Student: The target is terpredoxin: MPRVVFIDEQSGEYAVDAQDGQSLMEVATQNGVPGIVAECGGSCVCATCRIEIEDAWVEIVGEANPDENDLLQSTGEPMTAGTRLSCQVFIDPSMDGLIVRVPLPA

The starting nanobody is: EVQLVESGGGLVQPGGSLRLSCAASGGSSSRYSMGWFRQAPGKEREFVAAISVRIGPTAYADSVKGRFTISADNSKNTAYLQMNSLKPEDTAVYYCAKRRYGNAYDWGQGTLVTVSS

Predicted complex (target, then binder):
């Protein structure tokens, strides 16, 4: 089982075990990680599940698909190489040790 | 379009070693990862190893930790899988993979590794 570390800027570190195929949003909400809001229930119609993949892990996680990228860009907020929607990042075995930053609320 | 070409497969005795290579061509990103998967007859394709080729982590399936080492040479756009202490259960077609977007991969054609006495 891949282990994921969520770093919330206000409340600290949450190291949790994930199952292959779960989204980061599912992992976070099922484990009580604060700061990830699932207003649309993971349907990718809102940008409230925004996270930052730690820079060292960006290549392992891969790029946002075009639909996700369009949604992220539509918010007008600054983006980094690690900016993703947590509902669109799905855990697989390559992600054991993945570090995810939960940004402060806008 | 990414083209991935594997090499280095073959027949080896248990306890032996092989080094697989995967040469990548095409694509435009300087930030990518490469990995290896394998598929034994009658089984699903399974993850073996991955490496972030610019900076960062490697990952290994539990079944190969300590025996296999993944590495990359960015100047040659090539990833390597050093396989040591090979066991018959490592027999499979080994596929090179490059992460595209989401959980999608670009795949190579595969190279057969047979571990048998």
């Amino acid at each position: 089982m891949p282990r994921v570390v969520f770093i919330d800027e206000q409340s600290g570190e949450y190291a949790v075990d994930a199952q292959d195929g779960q989204s980061l949003m599912e992992v976070a909400t099922q484990n009580g990680v604060p700061g990830i809001v699932a207003e649309c229930g993971g349907s990718c119609v809102c940008a409230t599940c925004r996270i930052e993949i730690e820079d060292a892990w960006v290549e392992i996680v891969g790029e946002a698909n075009p639909d996700e990228n369009d949604l992220l860009q539509s918010t007008g907020e600054p983006m980094t190489a690690g900016t993703r929607l947590s509902c669109q990042v799905f855990i697989d075995p390559s992600m054991d040790g993945l570090i995810v930053r939960v940004p402060l609320p806008a | 379009e990414v083209q991935l070409v594997e090499s280095g497969g073959g027949l080896v005795q248990p306890g032996g070693s092989l080094r697989l290579s995967c040469a990548a061509s095409g694509g435009s990103s300087s930030r990518y990862s490469m990995g290896w998967f394998r598929q034994a007859p009658g089984k699903e394709r399974e993850f073996v190893a991955a490496i972030s080729v610019r900076i960062g982590p490697t990952a290994y399936a539990d079944s190969v930790k300590g025996r296999f080492t993944i590495s990359a040479d960015n100047s040659k756009n090539t990833a390597y899988l050093q396989m040591n202490s090979l066991k018959p259960e490592d027999t499979a077609v080994y596929y090179c993979a490059k992460r595209r977007y989401g959980n999608a991969y670009d795949w190579g054609q595969g190279t057969l590794v047979t571990v048998s006495s």

Tutor: All structures and binding outcomes here are computational predictions, and none has been measured.

Student: Numbering each chain sequentially, what do S52D and G56S do in the binder?

Tutor: They make a much poorer predicted binder. Binder Ser52 hydrogen-bonds to target Glu59 and rests against Ile60, while Gly56 has no steady contact. The variant cannot be placed reliably, but an aspartate could repel Glu59. The start remains the reference, our running best.

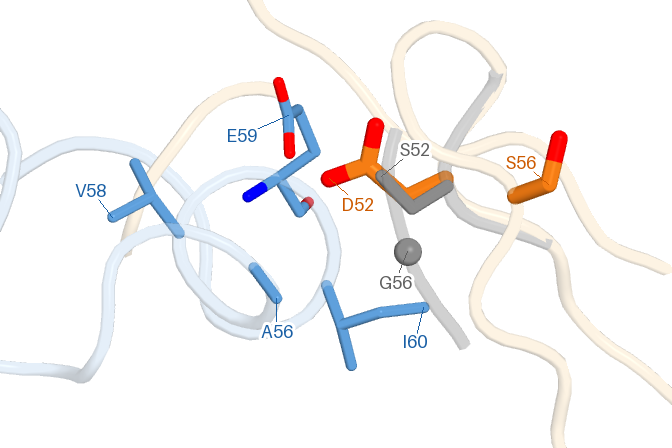
S52D and G56S are overlaid on the earlier pose, with old side chains gray, new ones orange, and target Ala56, Glu59 and Ile60 blue. Each close-up shows one of several predicted models, with close polar atoms joined by dashes; some don't hold up in repeat predictions, and the text doesn't count them.

Student: What about S33A with N103W?

Tutor: That pair is computed to be unfavorable. Ser33 hydrogen-bonds to the target's Glu59 backbone, and Asn103 to its Phe90 backbone and Asp92. The new pose is uncertain, so losing those bonds is only a possible cause.

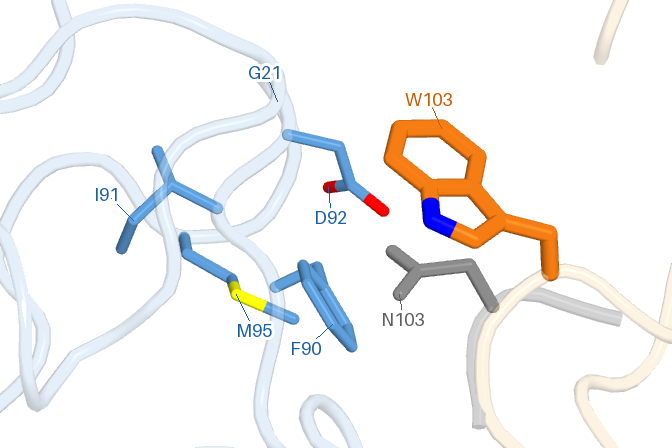
N103W is shown with target Phe90, Ile91 and Asp92.

Student: And R100T?

Tutor: This design is a better predicted binder and becomes the reference. Arg100 only grazes target Gly62 and Glu63, whereas Thr100 makes a backbone-to-backbone hydrogen bond with Glu63. Binder Tyr101 loses contact with target Pro66. The gain may reflect how the loop settles more than threonine's own chemistry.

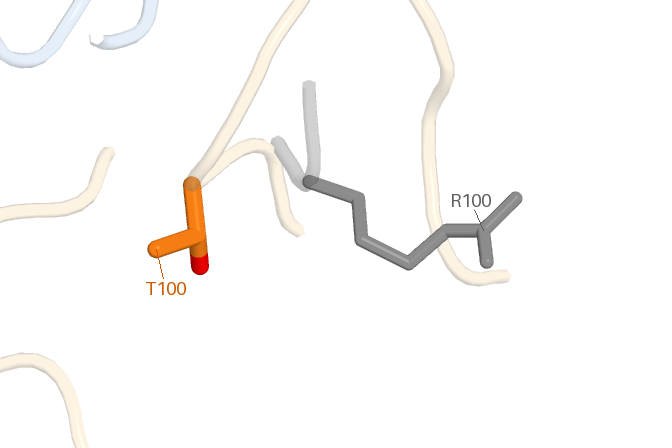
R100T is shown with no target residue close enough to draw.

Student: How do S33T and Y105F fare?

Tutor: They are computed to be strongly unfavorable, with no dependable pose. Ser33 fits against target Glu59 and Ile60, where an extra methyl might crowd it. Tyr105 only brushes target Asp92 and Ser94, but neither substitution is tested alone.

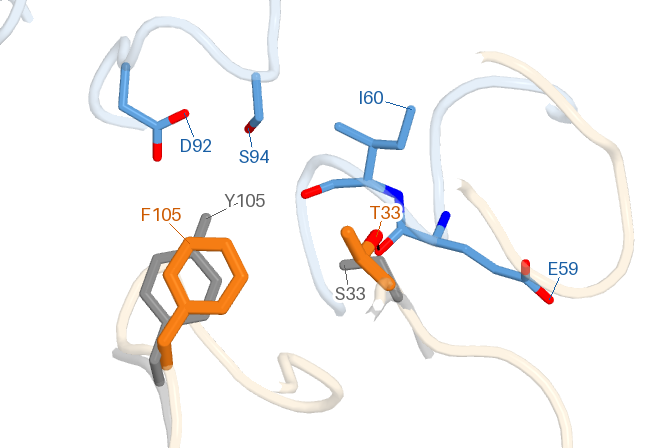
S33T and Y105F appear with target Glu59, Ile60, Asp92 and Ser94.

Student: What happens with V53H and Y105R?

Tutor: The result is a better predicted binder, and both carry forward. Unlike the tyrosine, Arg105 forms a salt bridge with target Asp92 and a hydrogen bond to Ser94, as suits a long, positive side chain. His53 bonds through its backbone to target Glu59, which Val53 scarcely reaches, though binder Ser52 loses its Glu59 bond and Ile60 contact. Either substitution could supply the gain.

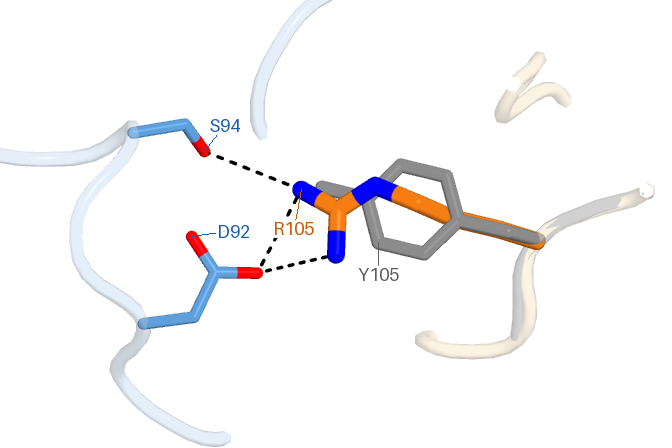
Y105R is shown beside target Asp92 and Ser94.

Student: And R31F, G56M, A59Q and G102Y together?

Tutor: That design is a far poorer predicted binder and has no reliable placement. Phenylalanine cannot replace Arg31's salt bridges to target Asp55 and Glu59. The other substitutions enlarge small residues near target Ala56, Ser94 and Glu63, so crowding may also contribute.

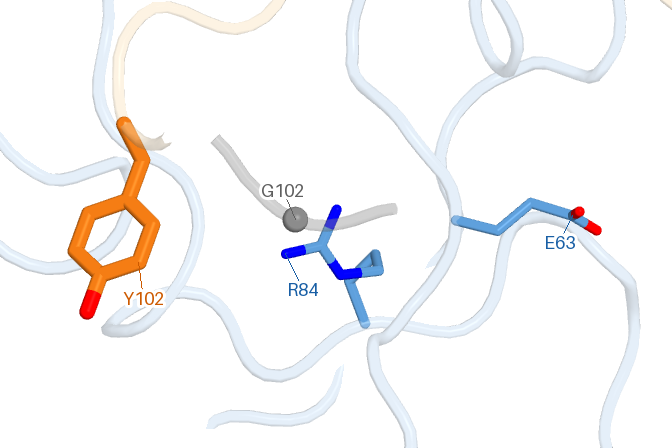
G102Y is overlaid on the earlier pose near target Glu63 and Arg84.

Student: What of S30K, H53V, P57H and T100R?

Tutor: The set is computed to be favorable and gives the new reference. His57 lies against target Ala56 and Trp57, where proline meets Trp57 and Ile60. The restored Arg100 keeps the backbone bond to target Glu63 and adds a salt bridge, while Lys30 and Val53 make no lasting contact. Binder Arg31 also bridges to Glu63, Ser52 regains its Glu59 bond, and Arg54 takes over Arg31's bond to the target's Asp55 backbone. Better charge pairing is plausible, but no single substitution can take the credit.

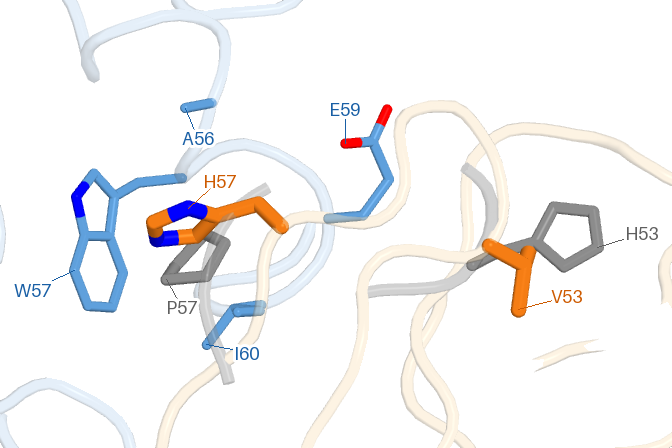
P57H and H53V appear with target Ala56, Trp57, Glu59 and Ile60.

Student: How about Y101E and R105T?

Tutor: They yield a much poorer predicted binder. Thr105 loses the arginine's bonds to target Asp92 and Ser94. Glu101 still touches target Asn65 but no longer Glu63, whose charge may repel it. The salt bridges from binder Arg31 to Glu63 and Arg54 to Asp55 also disappear.

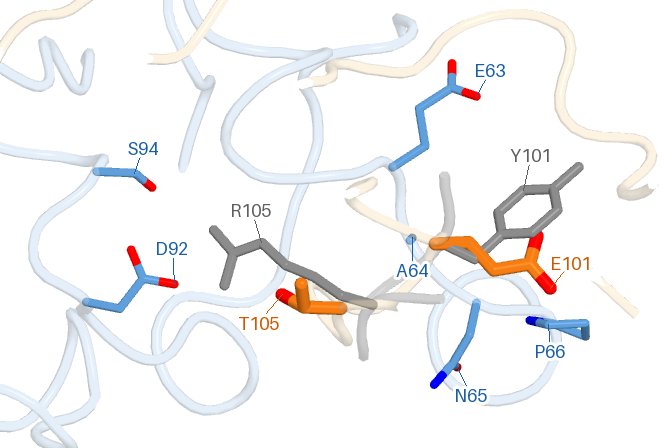
Y101E and R105T are shown with target Glu63, Asn65, Asp92 and Ser94.

Student: What do R31W and Y32F do?

Tutor: Together they are computed to be very unfavorable. Arg31 pairs with target Glu59 and Glu63, while Tyr32 hardly meets Glu59. No trustworthy pose emerges, but removing a positive charge between two acids is a likely cost.

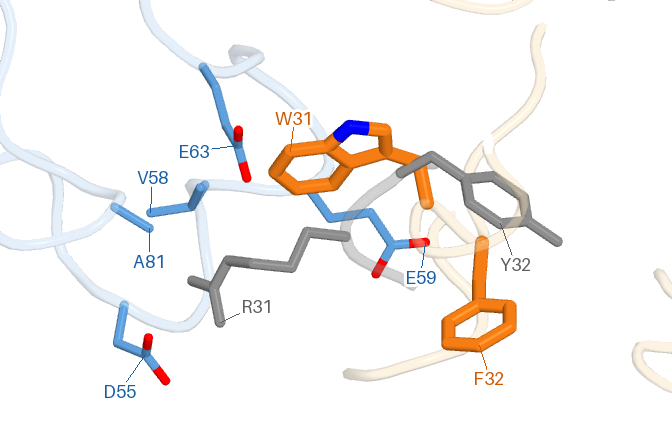
R31W and Y32F appear near target Asp55, Glu59 and Glu63.

Student: And R31Y with Y101W?

Tutor: This is a far poorer predicted binder. Tyr31 has no stable target contact, so both of the arginine's salt bridges go. Trp101 retains the contact with target Asn65 but loses Glu63. That fits a need for charge at binder position 31, without isolating it.

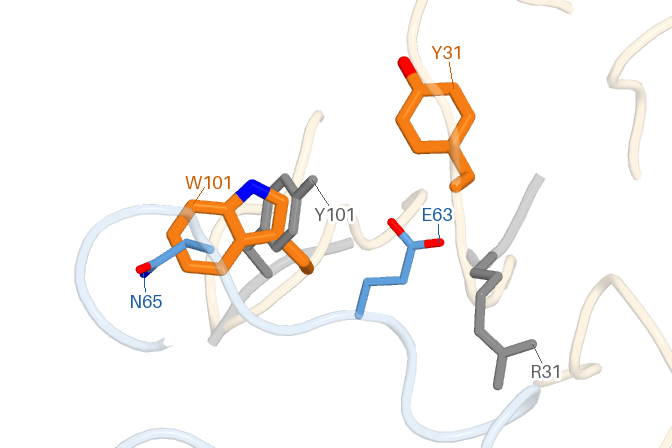
R31Y and Y101W are shown with target Glu63 and Asn65, the old binder overlaid on the new pose.

Student: What comes of H57F and G102H?

Tutor: They are computed to be roughly neutral, so the reference stays. Phe57 keeps target Ala56 and Trp57 and adds Ile60. His102 preserves glycine's backbone bond to target Glu63, bonds to the Val61 and Phe90 backbones, and nestles against Gly62, Val89 and Phe90. However, binder Asn103 loses its bonds to target Gln88 and Phe90, perhaps cancelling the gains.

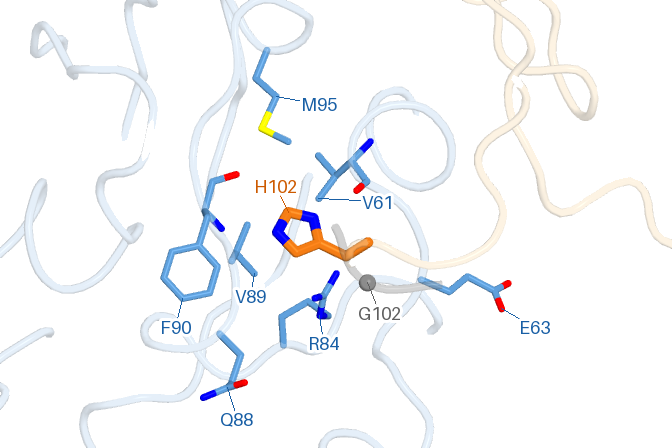
G102H is shown among target Val61, Glu63, Val89 and Phe90.

Student: What about S28T, K30R, S33A and H57E?

Tutor: The combination is a much poorer predicted binder. Positions 28 and 30 lack steady contacts before and after. Ala33 still sits against target Glu59 and Ile60 but loses serine's hydrogen bond. Glu57 gives up histidine's packing against target Ala56 and Trp57 and may suit this acidic surface badly. Binder Asn103 also loses its bond to target Phe90.

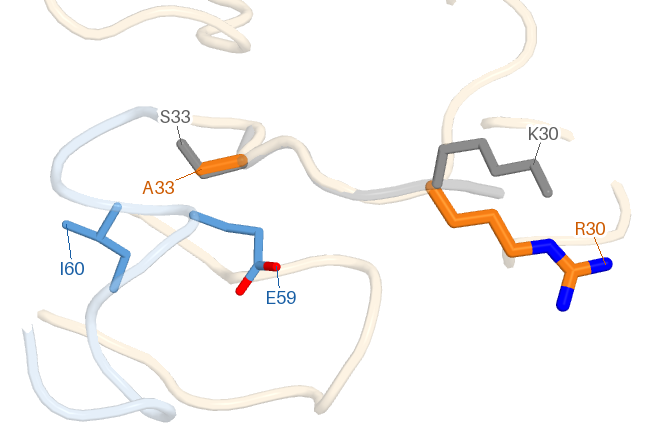
S33A and K30R are shown with target Glu59 and Ile60.

Student: And Y32F, S52L, I55D and Y101E?

Tutor: These are computed to be highly unfavorable, leaving the pose unresolved. Leucine lacks the hydroxyl that Ser52 offers target Glu59, a residue Tyr32 only skims. Ile55 touches target Ala56, and Tyr101 touches Glu63 and Asn65, so making both acidic may trade packing for repulsion.

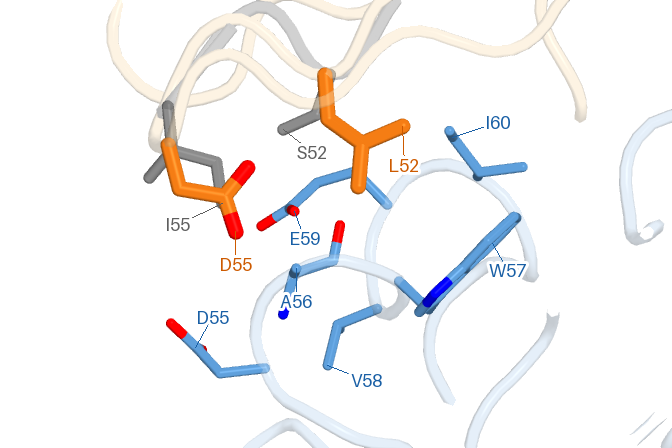
S52L and I55D are overlaid on the earlier pose near target Asp55, Ala56 and Glu59.

Student: How do R31N and S33F turn out?

Tutor: They give a far poorer predicted binder with no convincing pose. Asparagine cannot reproduce Arg31's salt bridges to target Glu59 and Glu63, and phenylalanine may be too large for Ser33's place against Glu59 and Ile60.

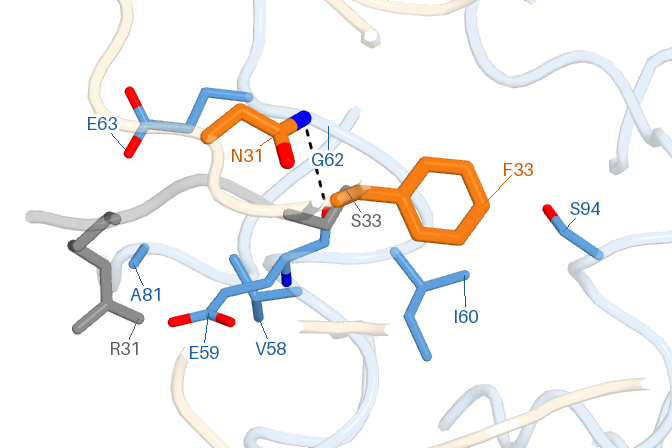
S33F and R31N appear with target Glu59, Ile60 and Glu63.

Student: What does S52R do alone?

Tutor: It is computed to be strongly unfavorable. Ser52 hydrogen-bonds to target Glu59, and although arginine might seem a natural partner for that acid, the variant cannot be placed with confidence. There is probably too little room.

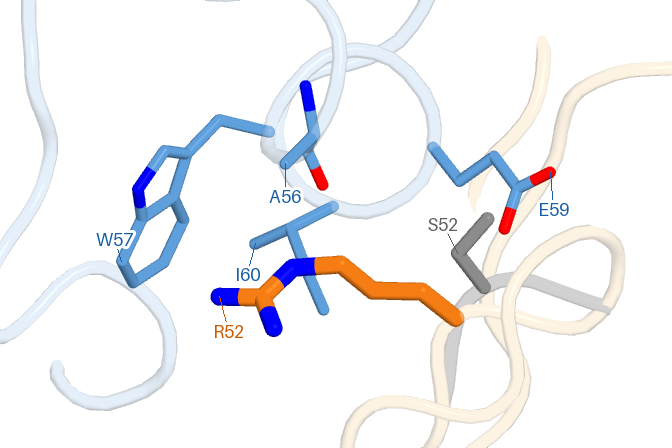
S52R is shown with target Ala56, Trp57, Glu59 and Ile60.

Student: And S52R alongside Y32M, H57I and A59D?

Tutor: That too is a much poorer predicted binder, without a settled pose. His57 and Ala59 both lean on target Trp57, and replacing them may disturb that packing, while Tyr32 has little contact to lose. S52R alone could account for the result.

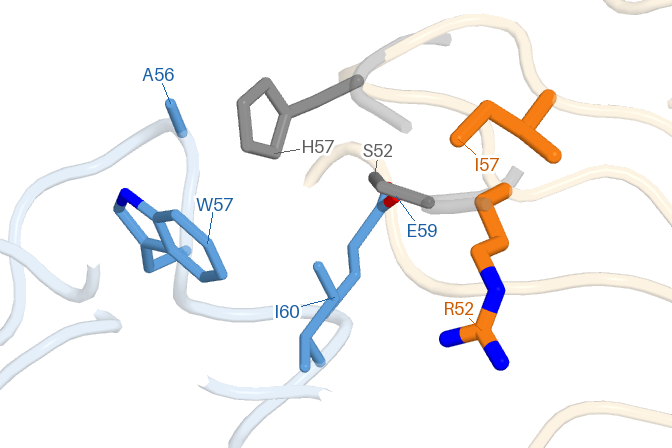
S52R and H57I appear beside target Ala56, Trp57 and Glu59.

Student: What about S52P?

Tutor: Proline is computed to be very unfavorable here, and its pose is uncertain. It is compact, but it has no hydroxyl for target Glu59 and may distort the binder's backbone.

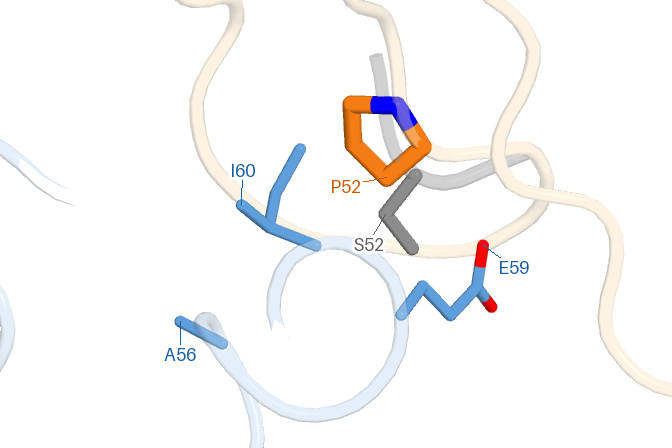
S52P is shown near target Ala56, Glu59 and Ile60.

Student: And R54S with G102P?

Tutor: This design is a far poorer predicted binder. Ser54 hydrogen-bonds to target Glu59 but forfeits Arg54's salt bridges to Asp55 and Glu59. Pro102 touches target Gly62 and loses glycine's backbone bond to Glu63, consistent with proline's missing amide hydrogen. Binder Arg31 also loses its Glu63 bridge, and a new one from binder Lys65 to target Asp96 apparently does not compensate.

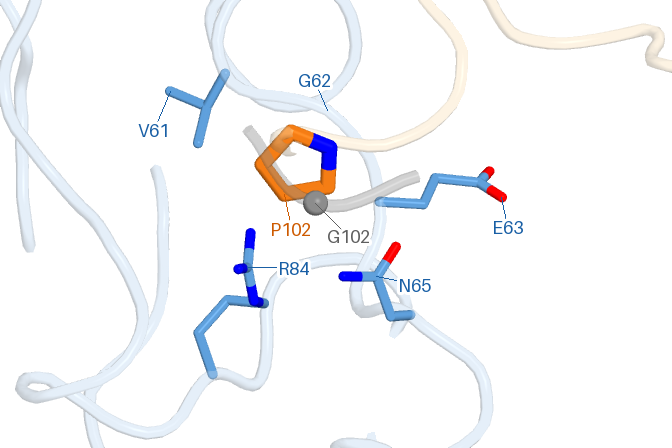
G102P is shown with target Val61, Gly62 and Glu63.

Student: Which design is best overall?

Tutor: The reference carrying S30K, P57H and Y105R, with positions 53 and 100 back at their original residues. It is a far better predicted binder than the start, and its interface is modelled with confidence. Its sequence is: EVQLVESGGGLVQPGGSLRLSCAASGGSSKRYSMGWFRQAPGKEREFVAAISVRIGHTAYADSVKGRFTISADNSKNTAYLQMNSLKPEDTAVYYCAKRRYGNARDWGQGTLVTVSS

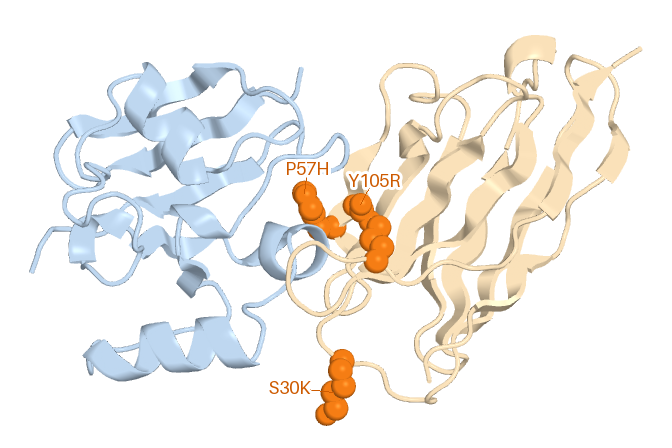
The final complex shows the target in pale blue and the binder in pale orange, with the S30K, P57H and Y105R side chains as orange spheres.

Student: What does this target want from a binder?

Tutor: The predictions favor arginines facing its acids: binder Arg31 at target Glu59 and Glu63, Arg54 at Asp55 and Glu59, and Arg99 and Arg105 at Asp92. Binder position 100 bonds to Glu63 through its backbone as either arginine or threonine.

Close to target Glu59, they favor small hydrogen-bonding serines at binder positions 33 and 52. An aromatic ring at binder position 57 suits target Ala56 and Trp57, while binder Phe47 covers target Pro93 and Ser94. Binder Tyr101 packs against target Glu63 and Asn65, glycine or histidine at 102 keeps a backbone bond to Glu63, and Asn103 bonds to the target's Gln88 and Phe90 backbones.

The predictions disfavor removing the arginines at 31, 54 or 105, adding acids to the binding loops, enlarging either serine, or putting proline at 52 or 102. Of these warnings, only those for position 52 rest on single substitutions, and the others are inferred from combinations.